# Editing a nanobody against a bacterial acyl carrier protein

The site on this bacterial acyl carrier protein posed a mixed chemical problem. Its short helices and loops placed acidic and basic side chains beside exposed hydrophobic ones, so a binder had to cover nonpolar surface while accommodating nearby charges.

Target sequence: MSDVWERLKTVMMEEFLEPDDLMIVTETTKLAEISNWDSMAAVNLQILIHETFCVELPLDLLRDEATFSDLIGFISFPETIADAMRKVNIRN

Starting nanobody (VHH) sequence: QVQLQESGGGLVQAGGSLRLSCAASGNVSSISRFGWYRQAPGKEREFVAGIVGGRTFYADSVKGRFTISRDNAKNTVYLQMNSLKPEDTAVYYCAALLGYDNDPYWGQGTQVTVSS

Co-folded model of the target and the binder:
Amino acid sequence: MSDVWERLKTVMMEEFLEPDDLMIVTETTKLAEISNWDSMAAVNLQILIHETFCVELPLDLLRDEATFSDLIGFISFPETIADAMRKVNIRN
Amino acid sequence: QVQLQESGGGLVQAGGSLRLSCAASGNVSSISRFGWYRQAPGKEREFVAGIVGGRTFYADSVKGRFTISRDNAKNTVYLQMNSLKPEDTAVYYCAALLGYDNDPYWGQGTQVTVSS
């Protein structure tokens, strides 16, 4: 298991996830499957990731269908954020 | 301390294939993820491919052509490069990251040159 995932889980347990989410959350869990997921939760998660990993993850990439595996990739290899944002901008 | 040694670079014609290897030694049990990066003359180093916990990640420019893989028994990561293009010409670097820090150990690099 990558230390990135373990660290992300640890900080989310402390500041973000309900206890019931923790028992069922895996790398393949979508953000929308988290209890009380909404636009404010996305902002809070963005802040948490920045404070923990020093990675600025645009809110467009913290959407309902994103998985924790997607987040692990962005955190582990932040260079991939630009590629992902290109796809988002095509939809504009 | 982790040491990385790349190998497998060389000169190849466009459309050809190469397989890069990166052998890790030292405190290898602490390595959480590997990446391949490349730097062409006069350009910044750019991400090519990464592997984290069995999951793989690729730059769009190489997706479908390059494959990263890991042999845990040998502490070695590979980059299979197919359908090579002249724009793939670069020095390719292996990176190993420990824990959740984004301060990698780097190899010395291996030159890949793709002729037209």

Nothing was measured in a laboratory: all structures and outcomes were computed predictions. Residues were numbered sequentially along each chain, without an antibody numbering scheme. Each trial edited the current lead, initially the starting nanobody, and was compared with it.

## Trial 1: R55T+Y100L

Binder R55, in CDR2, formed a salt bridge with target E27 and a hydrogen bond with S69, while Y100, in CDR3, lay against target R7 and F53. Replacing them with threonine and leucine left the ranking about level, and neither edit was kept. T55 hydrogen-bonded to E27, and L100 rested on target V4 and R7. These new contacts may have offset the lost ones.

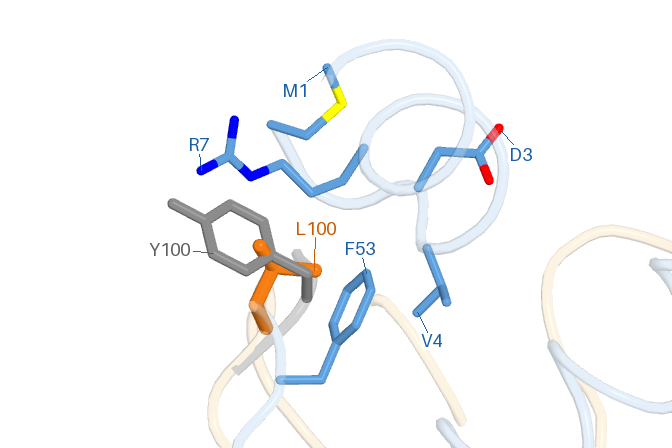
Y100L is shown with target M1, D3, V4, R7 and F53, with the old side chain in gray, the new one in orange and target residues in blue. Here and below, any dashes link polar atoms that lie close in one sampled model; the text follows the consensus of the predictions, so the two can differ.

## Trial 2: R55Y+F57Y

Tyrosines replaced both R55, the partner of target E27 and S69, and CDR2 residue F57, which covered target G73 and F77. The variant was predicted to bind more tightly and became the current lead. Y55 lay against E27 and S69 without a salt bridge. Y57 kept the phenylalanine's contacts and added a hydrogen bond to the S69 backbone, and binder V52 now met target I72. Adding a hydroxyl while preserving the ring plausibly helped, although the edits were not tested separately.

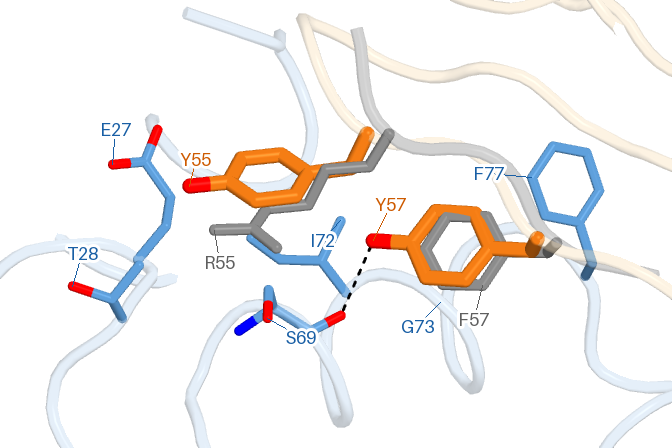
F57Y and R55Y are shown with target E27, T28, S69, I72, G73 and F77.

## Trial 3: V52Q

V52, the CDR2 residue resting on target I72, became glutamine. The design ranked far worse and was discarded. The model could not place it reliably on the target. A longer, polar side chain probably fitted poorly where a compact hydrophobic one had met isoleucine.

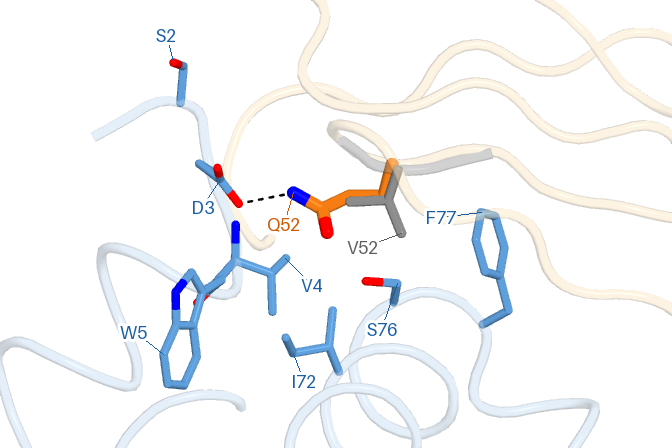
V52Q is shown with nearby target residues, including V4, W5, I72, S76 and F77.

## Trial 4: G35M+I51D

Binder G35 in CDR1 and I51 in CDR2, each only grazing target F77, became methionine and aspartate. Predicted binding was much weaker, and the current lead stood. No dependable complex emerged. Methionine may have crowded the space left by glycine, or aspartate may have put a charge where the nanobody's fold needed a hydrophobic residue.

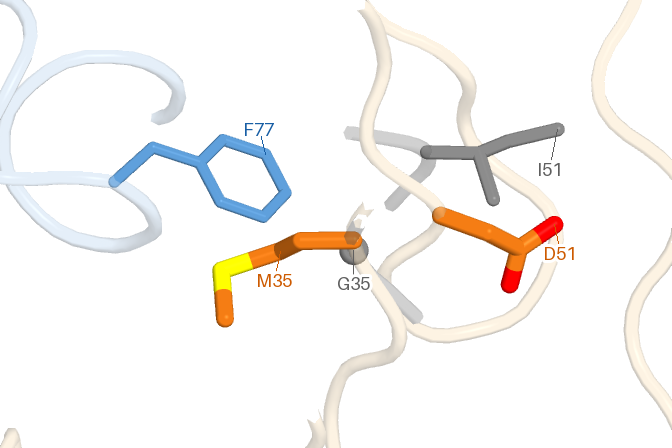
G35M and I51D are shown with target F77.

## Trial 5: Y57L+G99L

Leucine replaced binder Y57, which bonded to the target's S69 backbone and covered G73 and F77, and CDR3 residue G99, which brushed target D3 and V4. This pair ranked much worse and was dropped. Its position on the target was uncertain. Leucine could offer neither the flat ring nor the hydroxyl of Y57, and at position 99 it may have restricted the loop; either could have caused the loss.

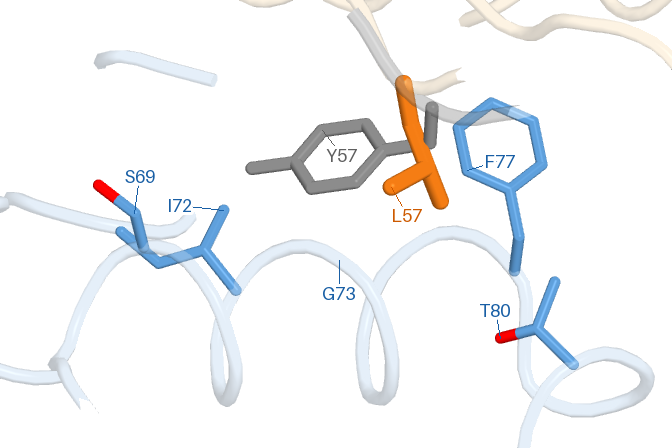
Y57L is shown with target S69, I72, G73, F77 and T80.

## Trial 6: G35H+G99M

Two binder glycines gained side chains: G35, at the edge of target F77, and G99, in slight contact with D3 and V4. The variant was predicted to bind far more weakly and was not retained. No convincing binding arrangement was found. One or both glycines may have provided room or backbone freedom that their sparse contacts did not reveal.

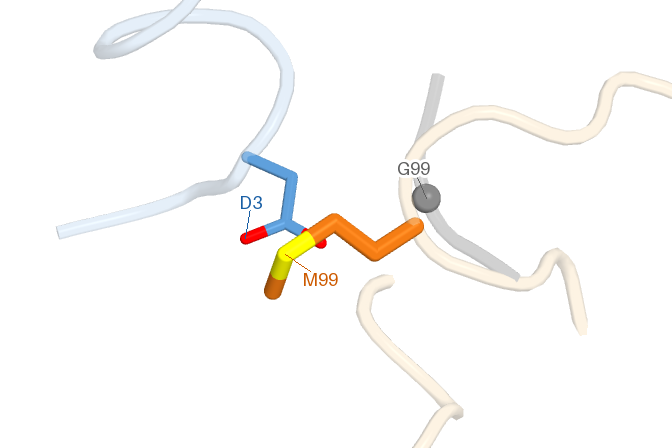
G99M is shown near target D3, with the variant overlaid on the earlier design's pose.

## Trial 7: F34Y

CDR1 residue F34, in marginal contact with target F77, gained a hydroxyl. The ranking was essentially unchanged, so phenylalanine stayed. Y34 had the same marginal contact, suggesting that the hydroxyl found no partner on the target.

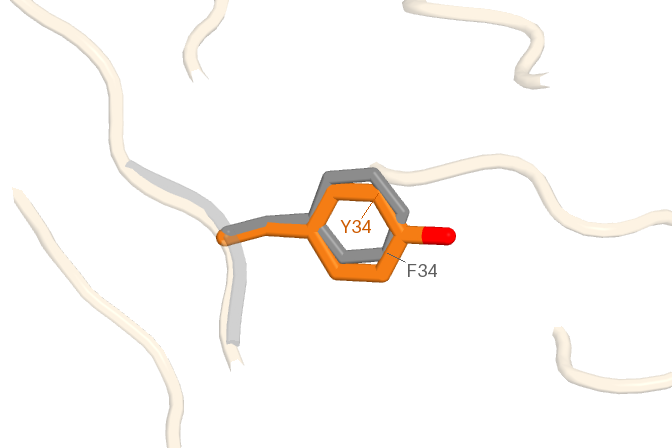
F34Y is shown with no target residue close enough to be drawn.

## Trial 8: R33K+Y55E

In the current lead, CDR1 residue R33 hydrogen-bonded to the backbone of target S76 and lay against S76 and F77, while Y55 rested on E27 and S69. With lysine and glutamate in their places, the design ranked far worse and was set aside. K33 touched target V4 and S76 but lacked the hydrogen bond and the F77 contact. E55 brought a negative charge close to E27. Both repulsion and loss of the arginine's flat guanidinium group were plausible causes.

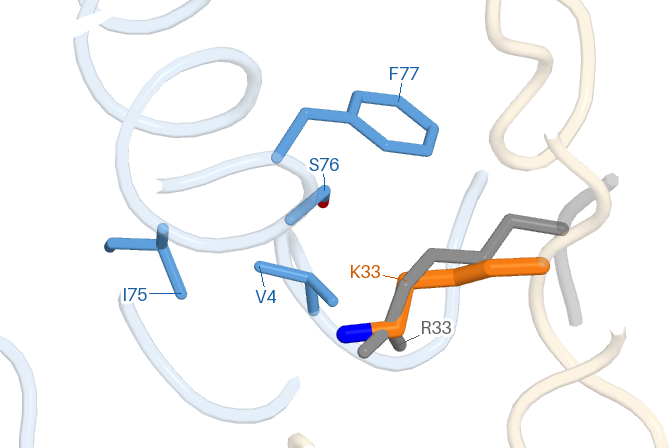
R33K is shown with target V4, I75, S76 and F77.

## Trial 9: G53R+P104A

CDR2 residue G53, which just reached target S2, became arginine, and CDR3 residue P104, without a consistent target contact, became alanine. Tighter binding was predicted, and both edits were carried forward. R53 lay against target D3 and W5 and formed salt bridges with D3 and E27, while A104 still had no regular partner. Binder Y100 gained packing and a backbone-to-backbone hydrogen bond with target S2, although R33 lost contact with F77 and framework residue Y37 with E79. A positive charge among the target's carboxylates was the likelier source of the gain, but an effect of A104 on the loop could not be excluded.

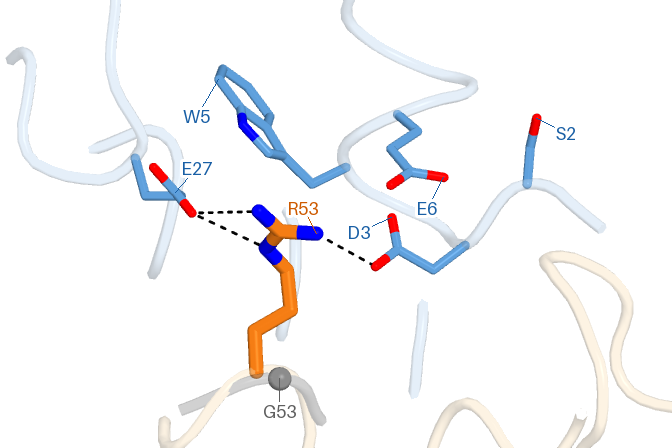
G53R is shown with target S2, D3, W5, E6 and E27.

## Trial 10: G50D

Binder G50, which skimmed target F77, was changed to aspartate. The result ranked far below the current lead and was rejected. The nanobody sat differently on the target, and D50 made no lasting contact. A charged side chain near the F77 ring probably did not fit the earlier arrangement.

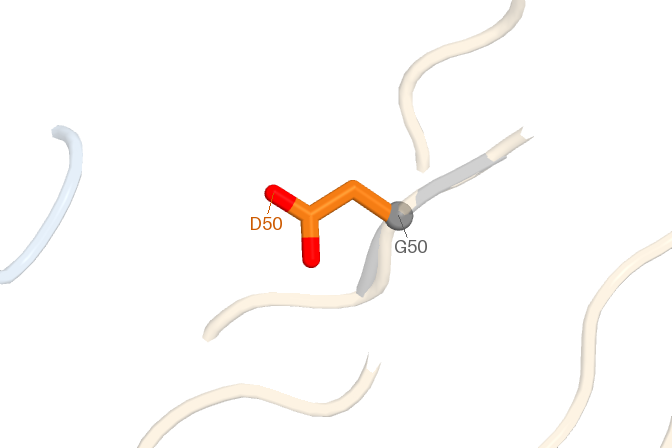
G50D is shown with the old binder overlaid on the new pose and no target residue close enough to be drawn.

## Trial 11: G35L+L98I

G35, bordering target F77, became leucine, and CDR3 residue L98, lightly touching target M1, became isoleucine. The model predicted much weaker binding, and neither edit was adopted. It did not settle on a reliable pose. Methionine, histidine and leucine at position 35 had now each accompanied a large loss, which suggested a lack of room, although each had come with a second edit.

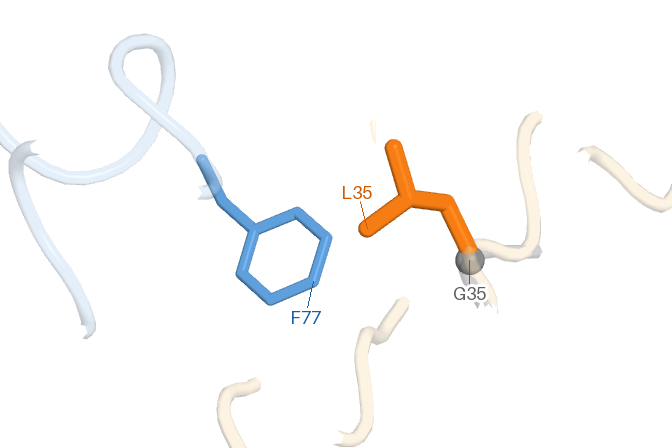
G35L is shown near target F77, with the variant overlaid on the earlier design's pose.

## Trial 12: R33N+Y57H

Asparagine replaced binder R33, then resting on target S76, and histidine replaced Y57, which engaged the S69 backbone, G73 and F77. The pair ranked much worse, leaving the current lead in place. The complex could not be modelled with confidence. Both replacements were shorter, so asparagine may have fallen short of S76, or histidine may have failed to span S69 and F77.

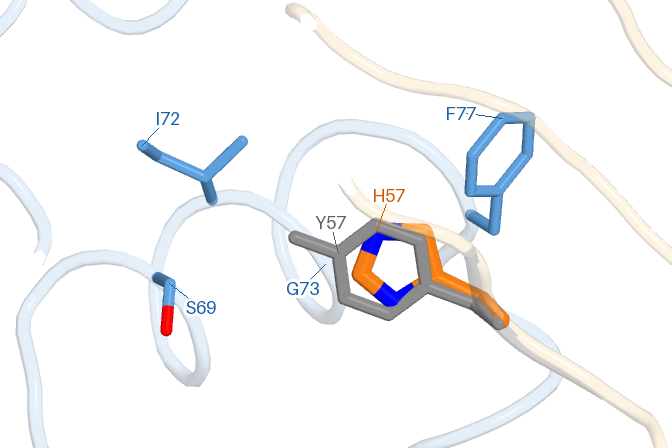
Y57H is shown with target S69, I72, G73 and F77, with the variant overlaid on the earlier design's pose.

## Trial 13: R33A+Y55R

Binder R33, against target S76, was cut back to alanine, and Y55, against E27 and S69, reverted to arginine. This design was predicted to bind far more weakly and was not kept. A33 only grazed F77, and R55 touched S69 without regaining its original salt bridge. Binder Y37, R53 and L97 gained packing on target E79, E27 and F77, respectively, but hydrogen bonds from Y100 to target S2 and from framework residue D60 to target D83 disappeared. The interface appeared to have shifted, perhaps because it lost the support of R33, of the Y55 ring, or of both.

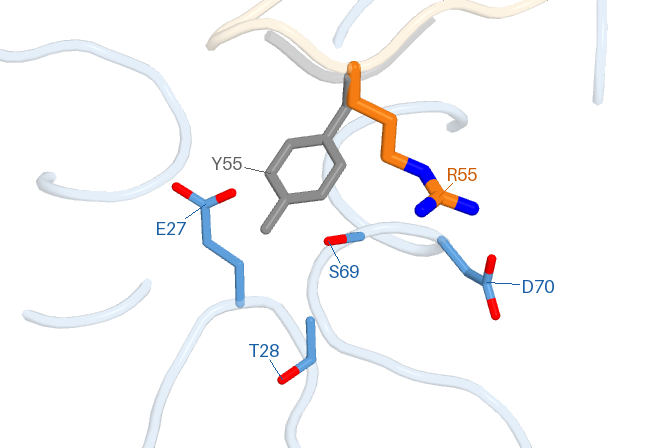
Y55R is shown with target E27, T28, S69 and D70.

## Trial 14: L97F

CDR3 residue L97, which had no persistent contact with the target, became phenylalanine. The variant ranked better and took over as the current lead. F97 itself only brushed target F77, but binder R33 regained its F77 contact and its hydrogen bond to the S76 backbone, and Y100 gained contact with target D3. The benefit was therefore probably indirect, arising from how neighbouring residues were positioned.

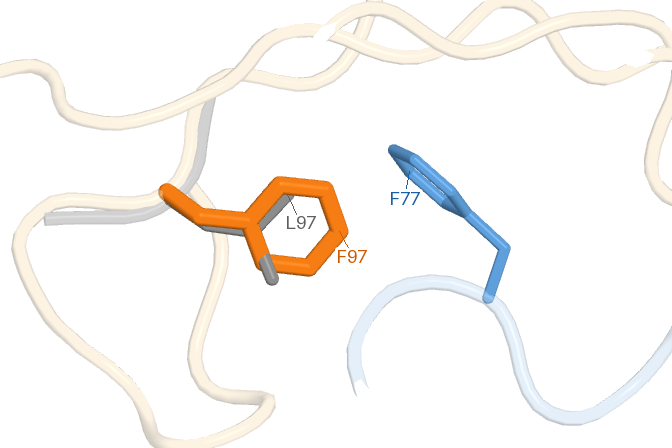
L97F is shown with target F77.

## Trial 15: F97N

F97, at the fringe of target F77, was exchanged for asparagine. Predicted binding stayed about the same, and the current lead kept phenylalanine. N97 had no stable target contact, so an aromatic ring was apparently unnecessary here. The contacts did not explain why such different residues both served well in place of leucine.

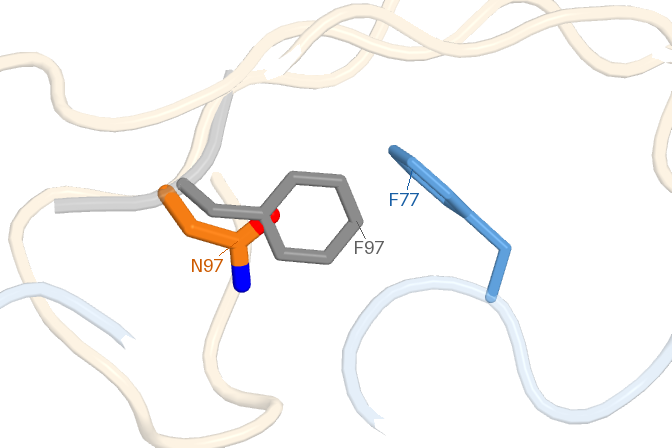
F97N is shown with target F77.

## Trial 16: S30R+Y100N

CDR1 residue S30, with no regular target partner, became arginine. Asparagine replaced Y100, which hydrogen-bonded to the target's S2 backbone and lay across S2, D3, V4, R7 and F53. The ranking was far worse, and both edits were dropped. R30 found no partner, and N100 retained only glancing contact with the tyrosine's neighbours. Loss of nonpolar bulk at position 100 was the likelier cause, consistent with the tolerance of leucine in trial 1, though neither substitution was tested alone.

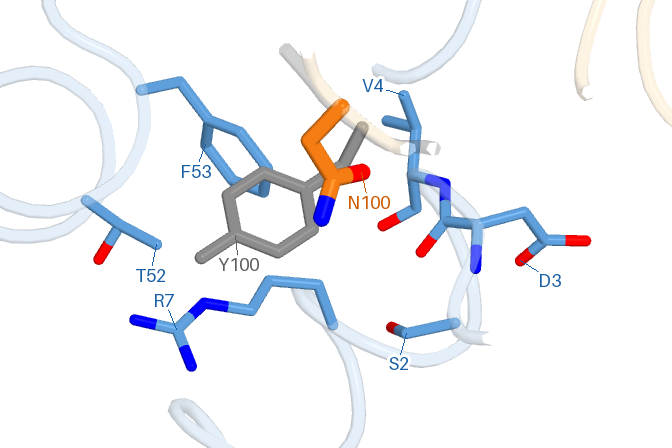
Y100N is shown with target S2, D3, V4, R7, T52 and F53.

## Trial 17: R53S+Y55R

Binder R53 by now formed salt bridges with target D3, E6 and E27 and lay against D3 and W5. It became serine, while Y55, on E27 and S69, became arginine. Much weaker binding was predicted, so the current lead was retained. S53 kept only a hydrogen bond to D3. R55 formed a salt bridge with E27 and touched I72, while Y100 lost its hold on S2 and D3. An arginine at position 55 apparently could not stand in for one at 53, although losing the tyrosine may also have mattered.

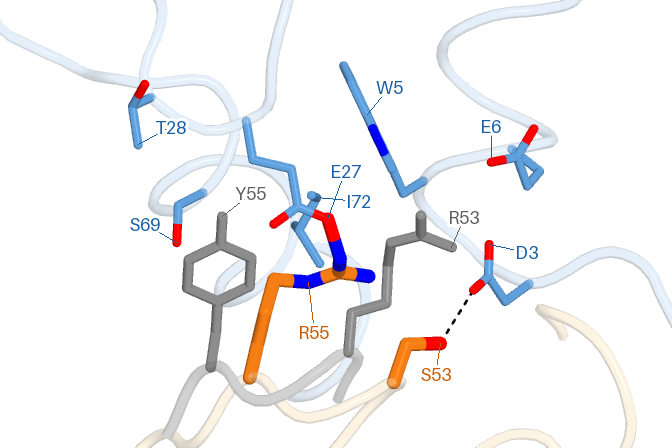
Y55R and R53S are shown with target residues including D3, W5, E6, E27, S69 and I72.

## Trial 18: R53E

Glutamate reversed the charge of binder R53, the partner of target D3, W5, E6 and E27. On its own, this edit ranked far worse and was discarded. E53 pressed against the like-charged D3, the salt bridges were gone, and Y100 again lost its contacts with S2 and D3. This supported the inference that position 53 favored a positive charge and also helped to seat Y100.

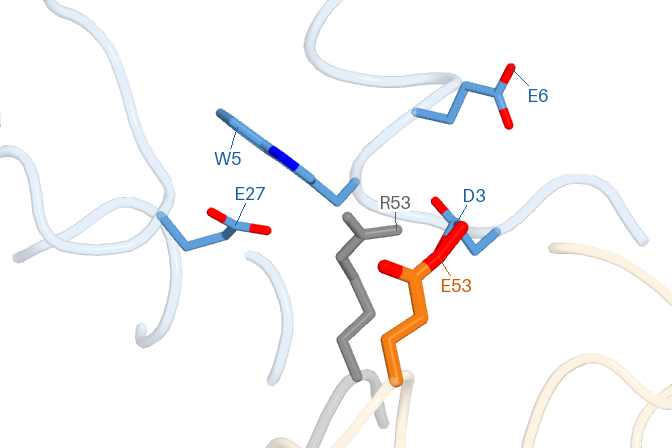
R53E is shown with target D3, W5, E6 and E27.

## The final design

The best design overall came from trial 14 and carried G53R+R55Y+F57Y+L97F+P104A. It ranked far better than the starting nanobody, and its interface was predicted with confidence.

Final sequence: QVQLQESGGGLVQAGGSLRLSCAASGNVSSISRFGWYRQAPGKEREFVAGIVRGYTYYADSVKGRFTISRDNAKNTVYLQMNSLKPEDTAVYYCAAFLGYDNDAYWGQGTQVTVSS

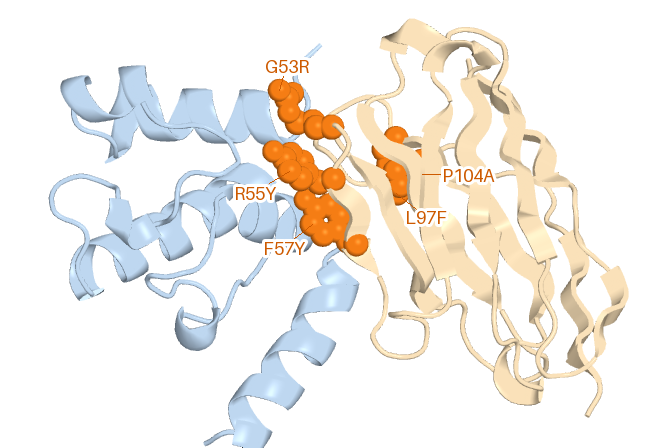
The whole final complex is shown with the target in pale blue, the binder in pale orange and the side chains that differ from the start as orange spheres.

## What the predictions favored against this target

The predictions favored a long, positive side chain at binder position 53, reaching target D3, E6 and E27 and lying against W5. They also favored a compact hydrophobic residue at 52 against target I72. Paired edits pointed, less directly, to tyrosine at 55 against E27 and S69, tyrosine at 57 spanning the S69 backbone, G73 and F77, arginine at 33 against S76 and F77, and a bulky, largely nonpolar residue at 100 over V4, R7 and F53.

Binder S32 on target D3, framework F47 on F77, E79 and T80, and a salt bridge from D60 to K87 completed the modelled interface, but none was edited. Neither was binder K63, which sat near the like-charged K87, much as D60 did near D83. Position 34 tolerated tyrosine, and 97 accepted asparagine about as well as phenylalanine.

The predictions disfavored negative charge facing the target's acidic cluster, glutamine at 52 and aspartate at 50. Shortening R33, Y57 or Y100 to a smaller polar residue, or adding bulk at G35 or G99, also accompanied large losses, though always alongside another edit.